# Reading the interface between a minibinder and an HTH-like domain

The target is an HTH-like domain-containing protein from Pseudomonadota, possibly a single domain of it: MAITTTLASIGEALEKSPRNGYVAELHLQVIKHHNALQNVTGKEFCEGLGIGTSFGTEFAKMKKIAPRLIQAGLDVDKL

The starting design is a 94-residue minibinder: SIMRRLRRLARRIKRYLEGKESLSEEEVDAAFKELLTLLKNAKSADAQKKIALVYVAFFLFAGDFPEEDKREARRFIEDVLREVEEEERRERSQ

Predicted starting complex, target first:
């Protein structure tokens, strides 16, 4: 999946967040799409979504832990 | 139940994040392992999301991270605890 398509999907999920939990949903979306985001820098991600670059370190951290959560049974298709 | 176990663990992690409880390295490792066990046994997407958010919060705090990350970790755990407590009350009303 192209990075533009992935970022559009993430942006849509953030707009539809049912809990007014934008920040929590942002973390979950990076975990959901971690494979498609492997070659994306935190700067590219933040600029592409139009968010502050301070999330870049958390972006890297969420990509780091995503495989562990998925191996334990997190179903990314339901995120 | 899984949600009651998550509540107890999340409350302990919250006290740790607030500096009200110490956790040894072994206790930190055990807490991460228990979160993954709960995740494995969770049956719903909602349960999985709550467990994942507690894991994320704990990971953000347990590292050498900026204060902003620590505030977000506390918020994640507080939100999860509020939701779990509400669900427990509804279940008791059935």
């Amino acid at each position: 999946m192209a990075i533009t398509t992935t970022l559009a999907s993430i942006g849509e999920a953030l707009e539809k967040s049912p809990r007014n939990g934008y920040v929590a949903e942002l973390h979950l979306q990076v975990i959901k799409h971690h494979n498609a985001l492997q070659n994306v820098t935190g700067k590219e991600f933040c600029e592409g979504l139009g968010i502050g670059t301070s999330f870049g370190t958390e972006f890297a951290k969420m990509k780091k832990i995503a495989p562990r959560l998925i191996q334990a049974g997190l179903d990314v298709d339901k995120l | 139940s899984i949600m009651r176990r998550l509540r107890r663990l999340a409350r302990r992690i919250k006290r740790y994040l607030e500096g009200k409880e110490s956790l040894s390295e072994e206790e930190v490792d055990a807490a991460f392992k228990e979160l993954l066990t709960l995740l494995k046994n969770a049956k719903s997407a909602d349960a999985q999301k709550k467990i994942a958010l507690v894991y994320v919060a704990f990971f953000l705090f347990a590292g050498d991270f900026p204060e902003e990350d620590k505030r977000e970790a506390r918020r994640f755990i507080e939100d999860v605890l509020r939701e779990v407590e509400e669900e427990e009350r509804r279940e008791r009303s059935q």

The site on the target is mostly helical. Its nonpolar residues include Val23, Ala24, Leu28, Met62, Ile65, Leu69 and Ala72, accompanied by His27 and the charged Glu25, Glu58, Lys61, Arg68 and Lys78. A loop contributes Gly73, Leu74 and Asp75. The binder faces this surface with helices 2, 3 and 4.

All structures and binding effects here come from computation, not from experiment. Each variant is compared with the baseline, the best design so far, and every edit is in the binder.

## 1. D46S and F76I

With D46S and F76I together, predicted affinity is about unchanged, so the starting design remains the baseline. Position 46, in helix 3, has no lasting target contact as either Asp or Ser. In helix 4, Phe76 lies against the target's Val23, Ala24 and His27, whereas the smaller Ile reaches only Val23. The pair tolerates this loss, though one edit could be masking the other.

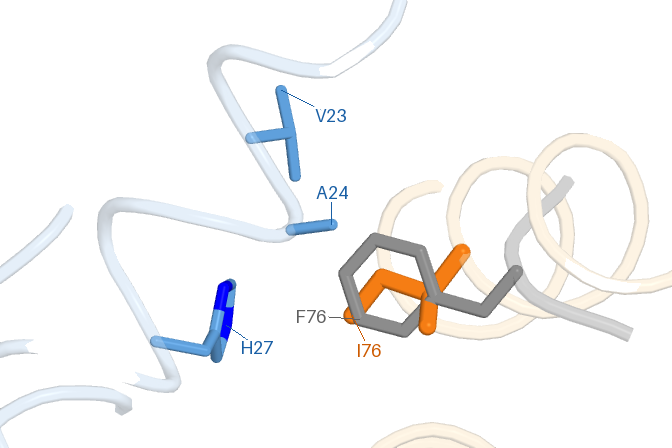
F76I beside the target's Val23, Ala24 and His27, with the old side chain gray, the new one orange and target residues blue. Each close-up shows one of several predicted models, with close polar atoms joined by dashes; the discussion ignores those that don't recur across predictions.

## 2. L36M and F76Y

The variant carrying L36M and F76Y is predicted to bind far worse and is dropped. Met36, in helix 2, touches the target's Ala72 as Leu did. Tyr76 gains a hydrogen bond to the target's His27 but leaves Val23. Elsewhere, the binder's Tyr55 loses its hydrogen bond to the target's Arg68. Either edit could be responsible, and a new hydrogen bond evidently does not guarantee a predicted gain.

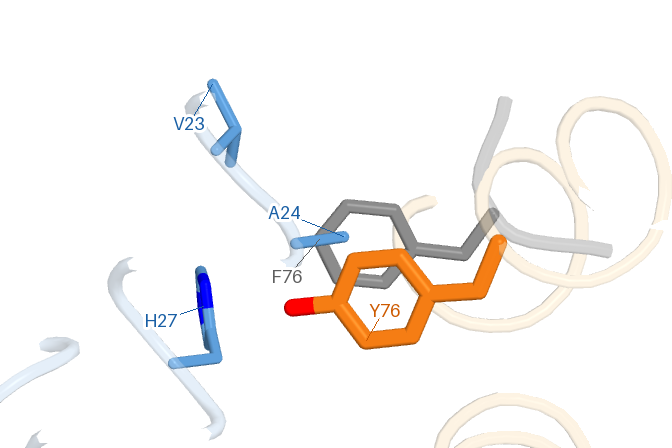
F76Y with the target's Val23, Ala24 and His27.

## 3. Q48W and F59E

Combining Q48W and F59E, both in helix 3, makes predicted affinity fall sharply, and neither is kept. The variant cannot be placed reliably on the target, so only the old contacts guide us. Gln48 hydrogen-bonds to the backbone of the target's Gly73 and Asp75 and rests against Leu74, an arrangement that bulky Trp is unlikely to reproduce. Phe59 covers the target's Lys61 and Ile65, where Glu would put a charge beside nonpolar surface. Either change might suffice.

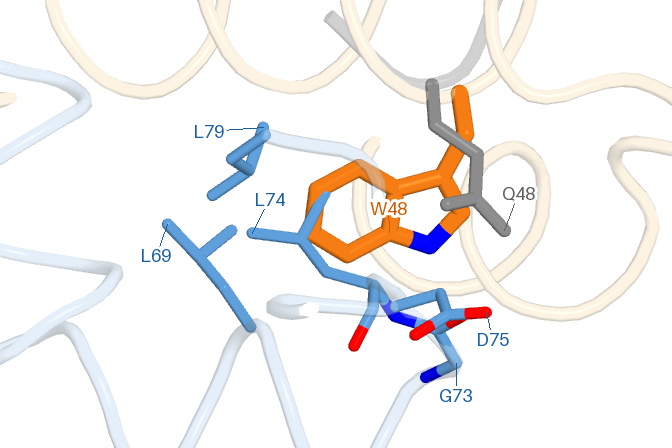
Q48W, with the variant laid onto the earlier design's pose, near the target's Leu69, Gly73, Leu74, Asp75 and Leu79.

## 4. V56K

V56K is predicted to be very harmful and is discarded. Val56, in helix 3, sits against the target's His27 and Met62. With Lys there, the binding mode becomes uncertain. A likely reason is that a long, charged side chain is costly to bury where a compact hydrophobic one fits.

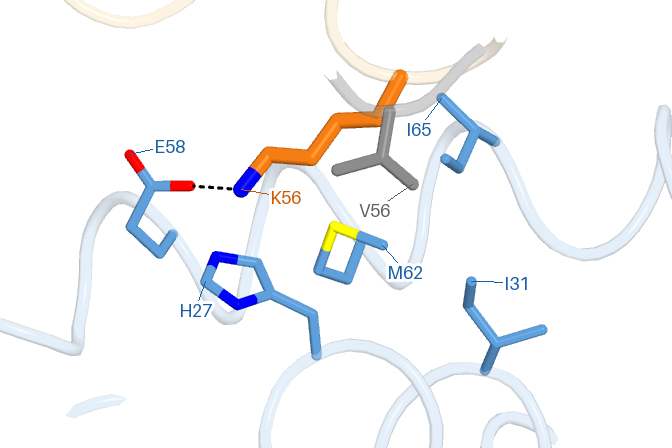
V56K among the target's His27, Ile31, Glu58, Met62 and Ile65.

## 5. F59Y

Predicted affinity rises with F59Y, and this variant becomes the baseline. Tyr59 lies against the target's Lys61 and Ile65, just as Phe did, so the contacts do not explain the gain. One possibility is that the ring preserves nonpolar packing while its hydroxyl suits the charged surroundings, although no new hydrogen bond appears.

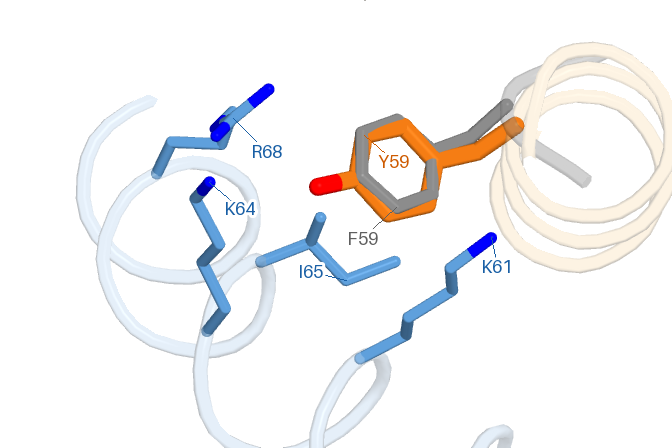
F59Y near the target's Lys61, Lys64, Ile65 and Arg68.

## 6. A45N and D69H

The pair A45N and D69H is predicted to be harmless but no help, and the baseline stands. Asn45, in helix 3, meets the target's Lys78 as Ala did. Asp69, in helix 4, has no persistent target contact in this baseline, while His69 touches and hydrogen-bonds to the target's Glu58. Such a bond may add little if it merely replaces bonds to water.

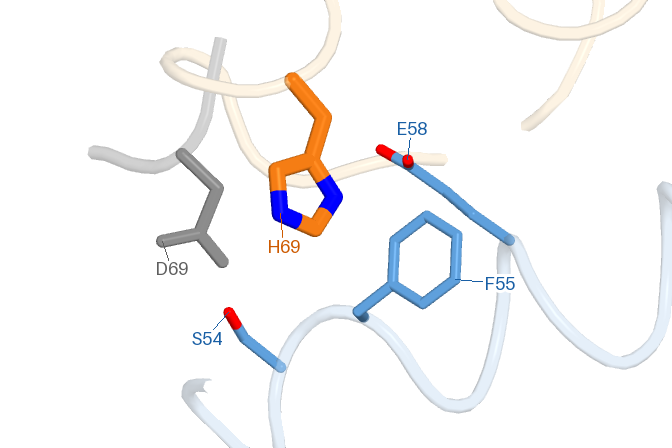
D69H, with the old binder laid onto the new pose, near the target's Ser54, Phe55 and Glu58.

## 7. Y55M and F65H

With Y55M and F65H, the design is expected to be a much weaker binder and is set aside. Tyr55, in helix 3, rests on the target's Ile65 and Leu69 and hydrogen-bonds to Arg68. Met has neither ring nor hydroxyl and keeps only Leu69. In a binder loop, His65 gives up the contacts Phe made with the target's Thr57 and Glu58.

Helix 2 also loosens: Leu39 leaves the target's Leu69 and Ala72, and Lys40 loses its backbone hydrogen bond to Ala72. Gains elsewhere, including a salt bridge from the binder's Asp69 to the target's Lys61, apparently cannot compensate. The two edits' effects cannot be separated.

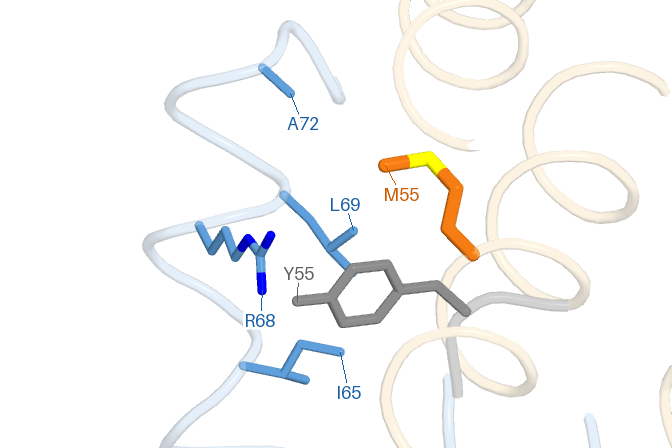
Y55M with the target's Ile65, Arg68, Leu69 and Ala72.

## 8. L36M

On its own, L36M is predicted to bind worse and is not kept. Met still touches the target's Ala72, but helix 3 loses packing: Val56 from the target's His27, Tyr59 from Lys61, and Leu60 from Met62. The binder's Asp69 gains a salt bridge to that lysine. Perhaps branched Leu seats the helices better than flexible Met. This edit may therefore account for part of the loss in variant 2.

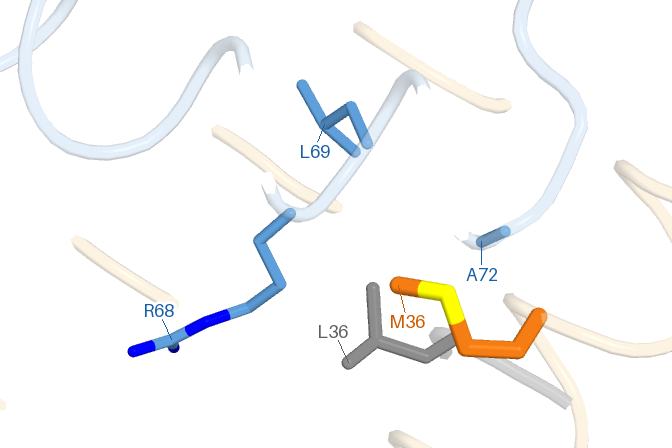
L36M beside the target's Arg68, Leu69 and Ala72.

## 9. K49R and D79Q

K49R with D79Q is predicted to bind better, and both edits enter the baseline. In helix 3, Arg49 keeps the contact Lys had with the target's Leu28 and adds a salt bridge to Glu25. In helix 4, Asp79 has no stable contact, while Gln79 grazes the target's Asn20, Gly21 and Ala24.

Elsewhere, the binder's Asp69 pairs with the target's Lys61, while its Leu53 and Phe65 leave the target's Leu28 and Thr57, respectively. Both edits make the binder less negative near the target's Glu25, which may help, but neither can be credited alone.

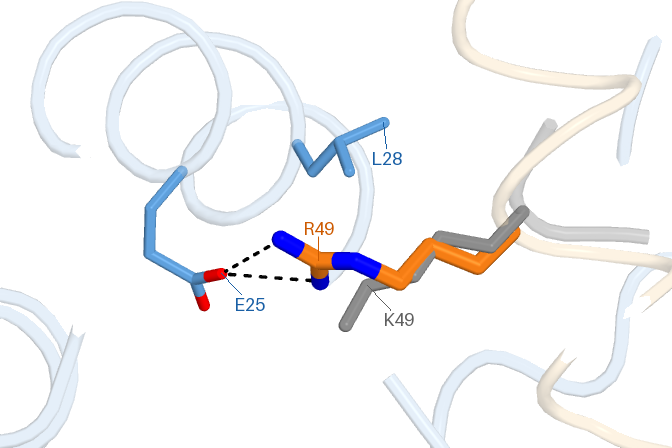
K49R with the target's Glu25 and Leu28.

## 10. V54S

V54S is predicted to be helpful and is carried forward. Neither Val nor Ser at this helix 3 position holds a contact with the target. The binder's Arg49 gains packing against the target's Leu79, while Tyr55 loses packing against the target's Arg68 and Val56 against His27. These shifts do not readily explain the gain, which may come indirectly from how helix 3 settles within the binder.

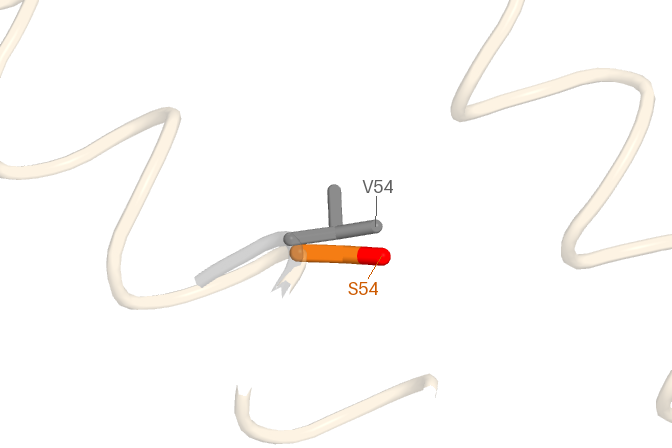
V54S, with no target residue close enough to be drawn.

## 11. L53V and Q79E

Predicted affinity falls when L53V is paired with Q79E, so both are dropped. In helix 3, the shorter Val53 exchanges the target's Ala24 for Leu28. Glu79 only brushes the target's Asn20, losing Gly21 and Ala24. The binder's Tyr55 regains packing with the target's Arg68, but Arg49 leaves the target's Leu79. Valine's shape, its lower helix propensity or the restored negative charge at position 79 could each contribute.

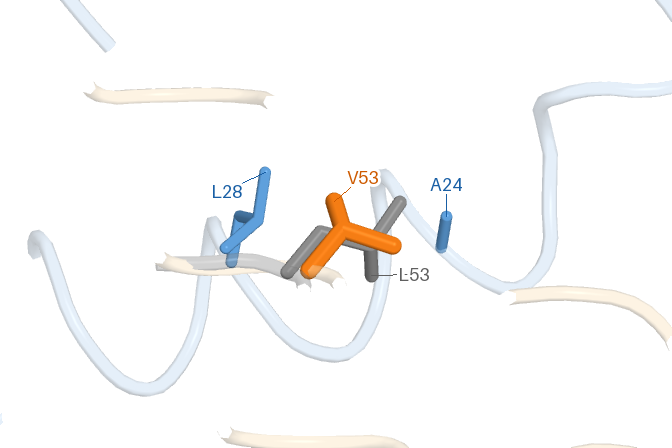
L53V beside the target's Ala24 and Leu28.

## 12. F76I

F76I alone is expected to give a weaker binder, and Phe stays. Ile76 reaches the target's Val23 and His27 but not Ala24. Helix 3 adjusts, with Ala52, Leu53 and Val56 gaining contact with the target's Leu74, Leu28 and His27, respectively, while Arg49 loses the target's Leu79. The broad ring probably covers this patch better. The neutral prediction for variant 1 involved another baseline and a second edit, so the cost may depend on context.

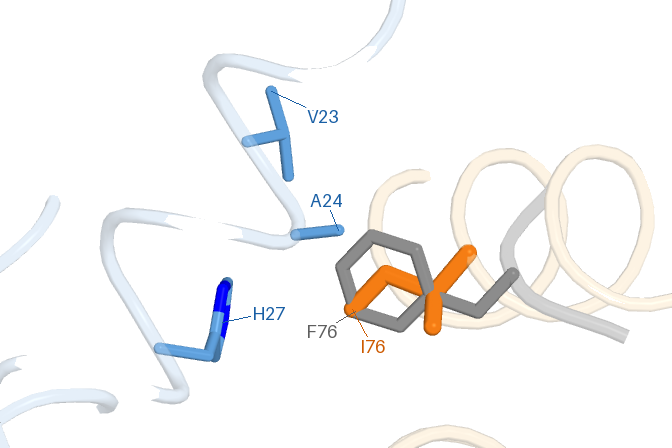
F76I with the target's Val23, Ala24 and His27.

## 13. K40R and F76I

Together, K40R and F76I are predicted to be harmful, and the baseline is unchanged. Lys40, in helix 2, only skims the target's Ala72, whereas Arg40 rests against it and forms a backbone-to-backbone hydrogen bond. Ile76 again misses the target's Ala24, with the same shifts in helix 3. Since F76I alone lowers predicted affinity, the simplest reading is that Arg40 fails to rescue it.

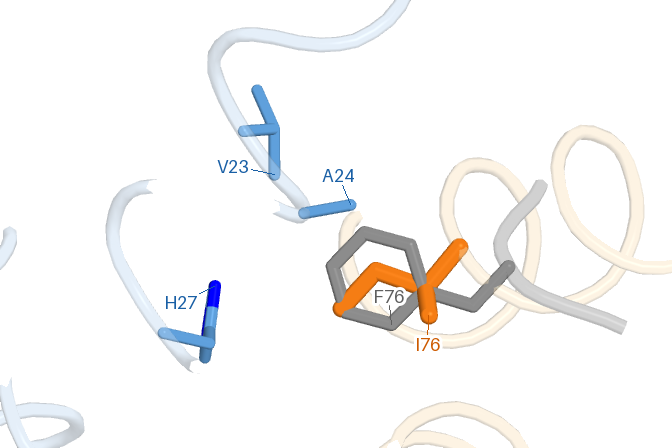
F76I, here paired with K40R, beside the target's Val23, Ala24 and His27.

## 14. V56I

V56I leaves predicted affinity essentially level and is not adopted. In this baseline Val56 contacts only the target's Met62, while Ile also reaches His27, Leu28 and Ile31. The binder's Arg49 meanwhile loses the target's Leu79. Read alongside V56K, this suggests that the position accepts a little more hydrophobic bulk but not a long, charged side chain.

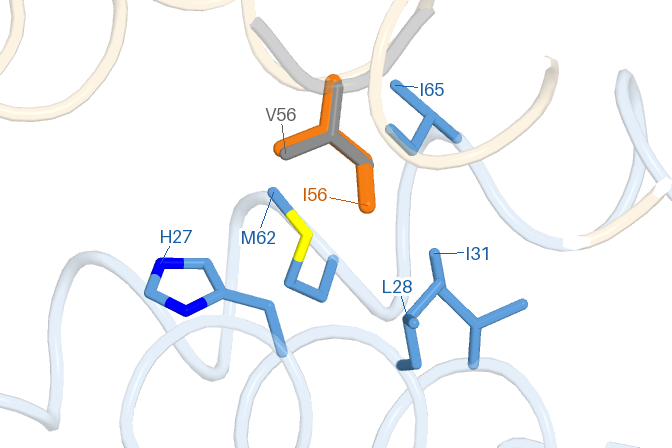
V56I among the target's His27, Leu28, Ile31, Met62 and Ile65.

## 15. L39M

The L39M variant is predicted to bind about as well as the baseline, which keeps Leu. This helix 2 residue trades the target's Leu69 for Ala72 while holding on to Leu74. One nonpolar contact seems to substitute for another, so the same swap that carries a predicted cost at position 36 is tolerated here.

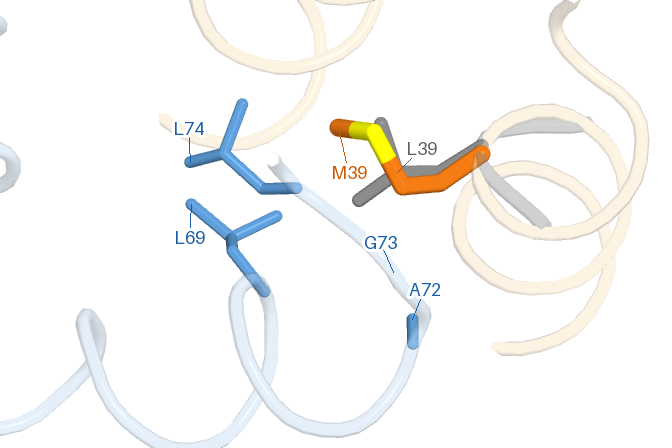
L39M near the target's Leu69, Ala72, Gly73 and Leu74.

## 16. R49Q

Predicted affinity hardly moves with R49Q, and Arg is retained. Gln49 loses the salt bridge to the target's Glu25 and only lightly touches Leu28 and Leu79, while the binder's Gln48 picks up the target's Lys78. The salt bridge thus appears dispensable, a reason not to assume that it drives the gain in variant 9.

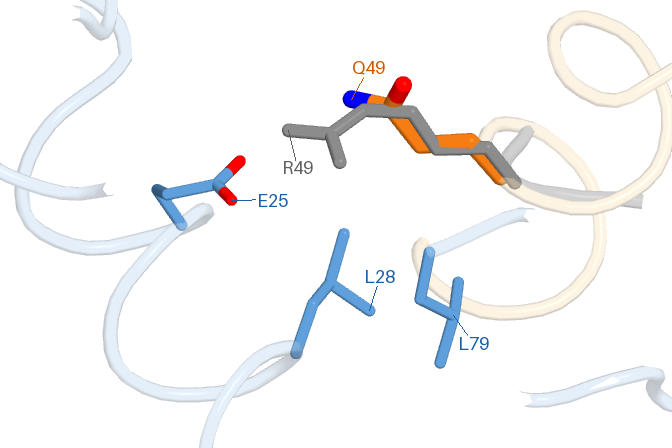
R49Q with the target's Glu25, Leu28 and Leu79.

## 17. L36Q

L36Q produces a large fall in predicted affinity and is rejected. Gln36 still touches the target's Ala72, but the binder's Tyr55 loses its hydrogen bond to the target's Arg68, and Arg49 and Tyr59 leave the target's Leu28 and Lys61. New links from the binder's Lys43 and Gln48 to the target's Lys78 do not appear to make up for this. As with Met, the losses lie away from the edit, suggesting that Leu's shape and hydrophobicity help position the wider interface.

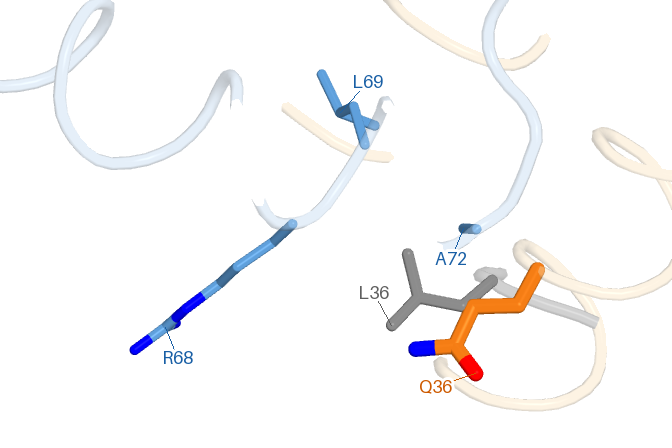
L36Q beside the target's Arg68, Leu69 and Ala72.

## The final design

The best design overall is variant 10, which carries K49R, V54S, F59Y and D79Q: SIMRRLRRLARRIKRYLEGKESLSEEEVDAAFKELLTLLKNAKSADAQRKIALSYVAFYLFAGDFPEEDKREARRFIEQVLREVEEEERRERSQ

It is predicted to bind far better than the starting design, and its interface is modelled with confidence.

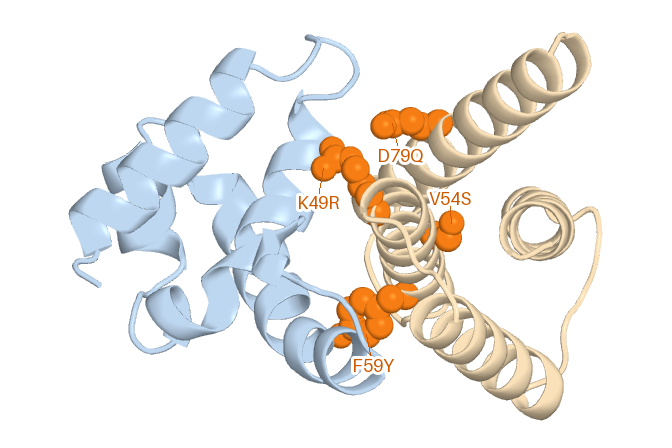
The whole final complex, with the target pale blue, the binder pale orange and side chains that differ from the start as orange spheres.

## What this target wants from a binder

The predictions favor a largely hydrophobic interface centered on the binder's helix 3. Position 56 suits Val or Ile against the target's Met62, and position 59 prefers Tyr to Phe over the target's Lys61 and Ile65. On the flanks, they favor Leu36 against the target's Ala72, Leu or Met at 39 against Leu74, and Phe76 across Val23, Ala24 and His27.

The binder's Gln48, which bonds to the target's loop backbone, and Tyr55, which combines packing with a hydrogen bond to the target's Arg68, look worth keeping, as do Leu53 and Phe65. Each, however, is changed only alongside another edit. Ser54 is favored without touching the target, and Arg49 and Gln79 are favored as a pair, though Gln serves about as well at 49.

The predictions argue against Lys at 56, Met or Gln at 36 and, in the improved design, Ile at 76. Glu at 59 or 79 and Tyr at 76 are suspect on paired evidence only. Extra contacts alone are no guarantee of higher predicted affinity, so judge each edit by its effect on the whole interface.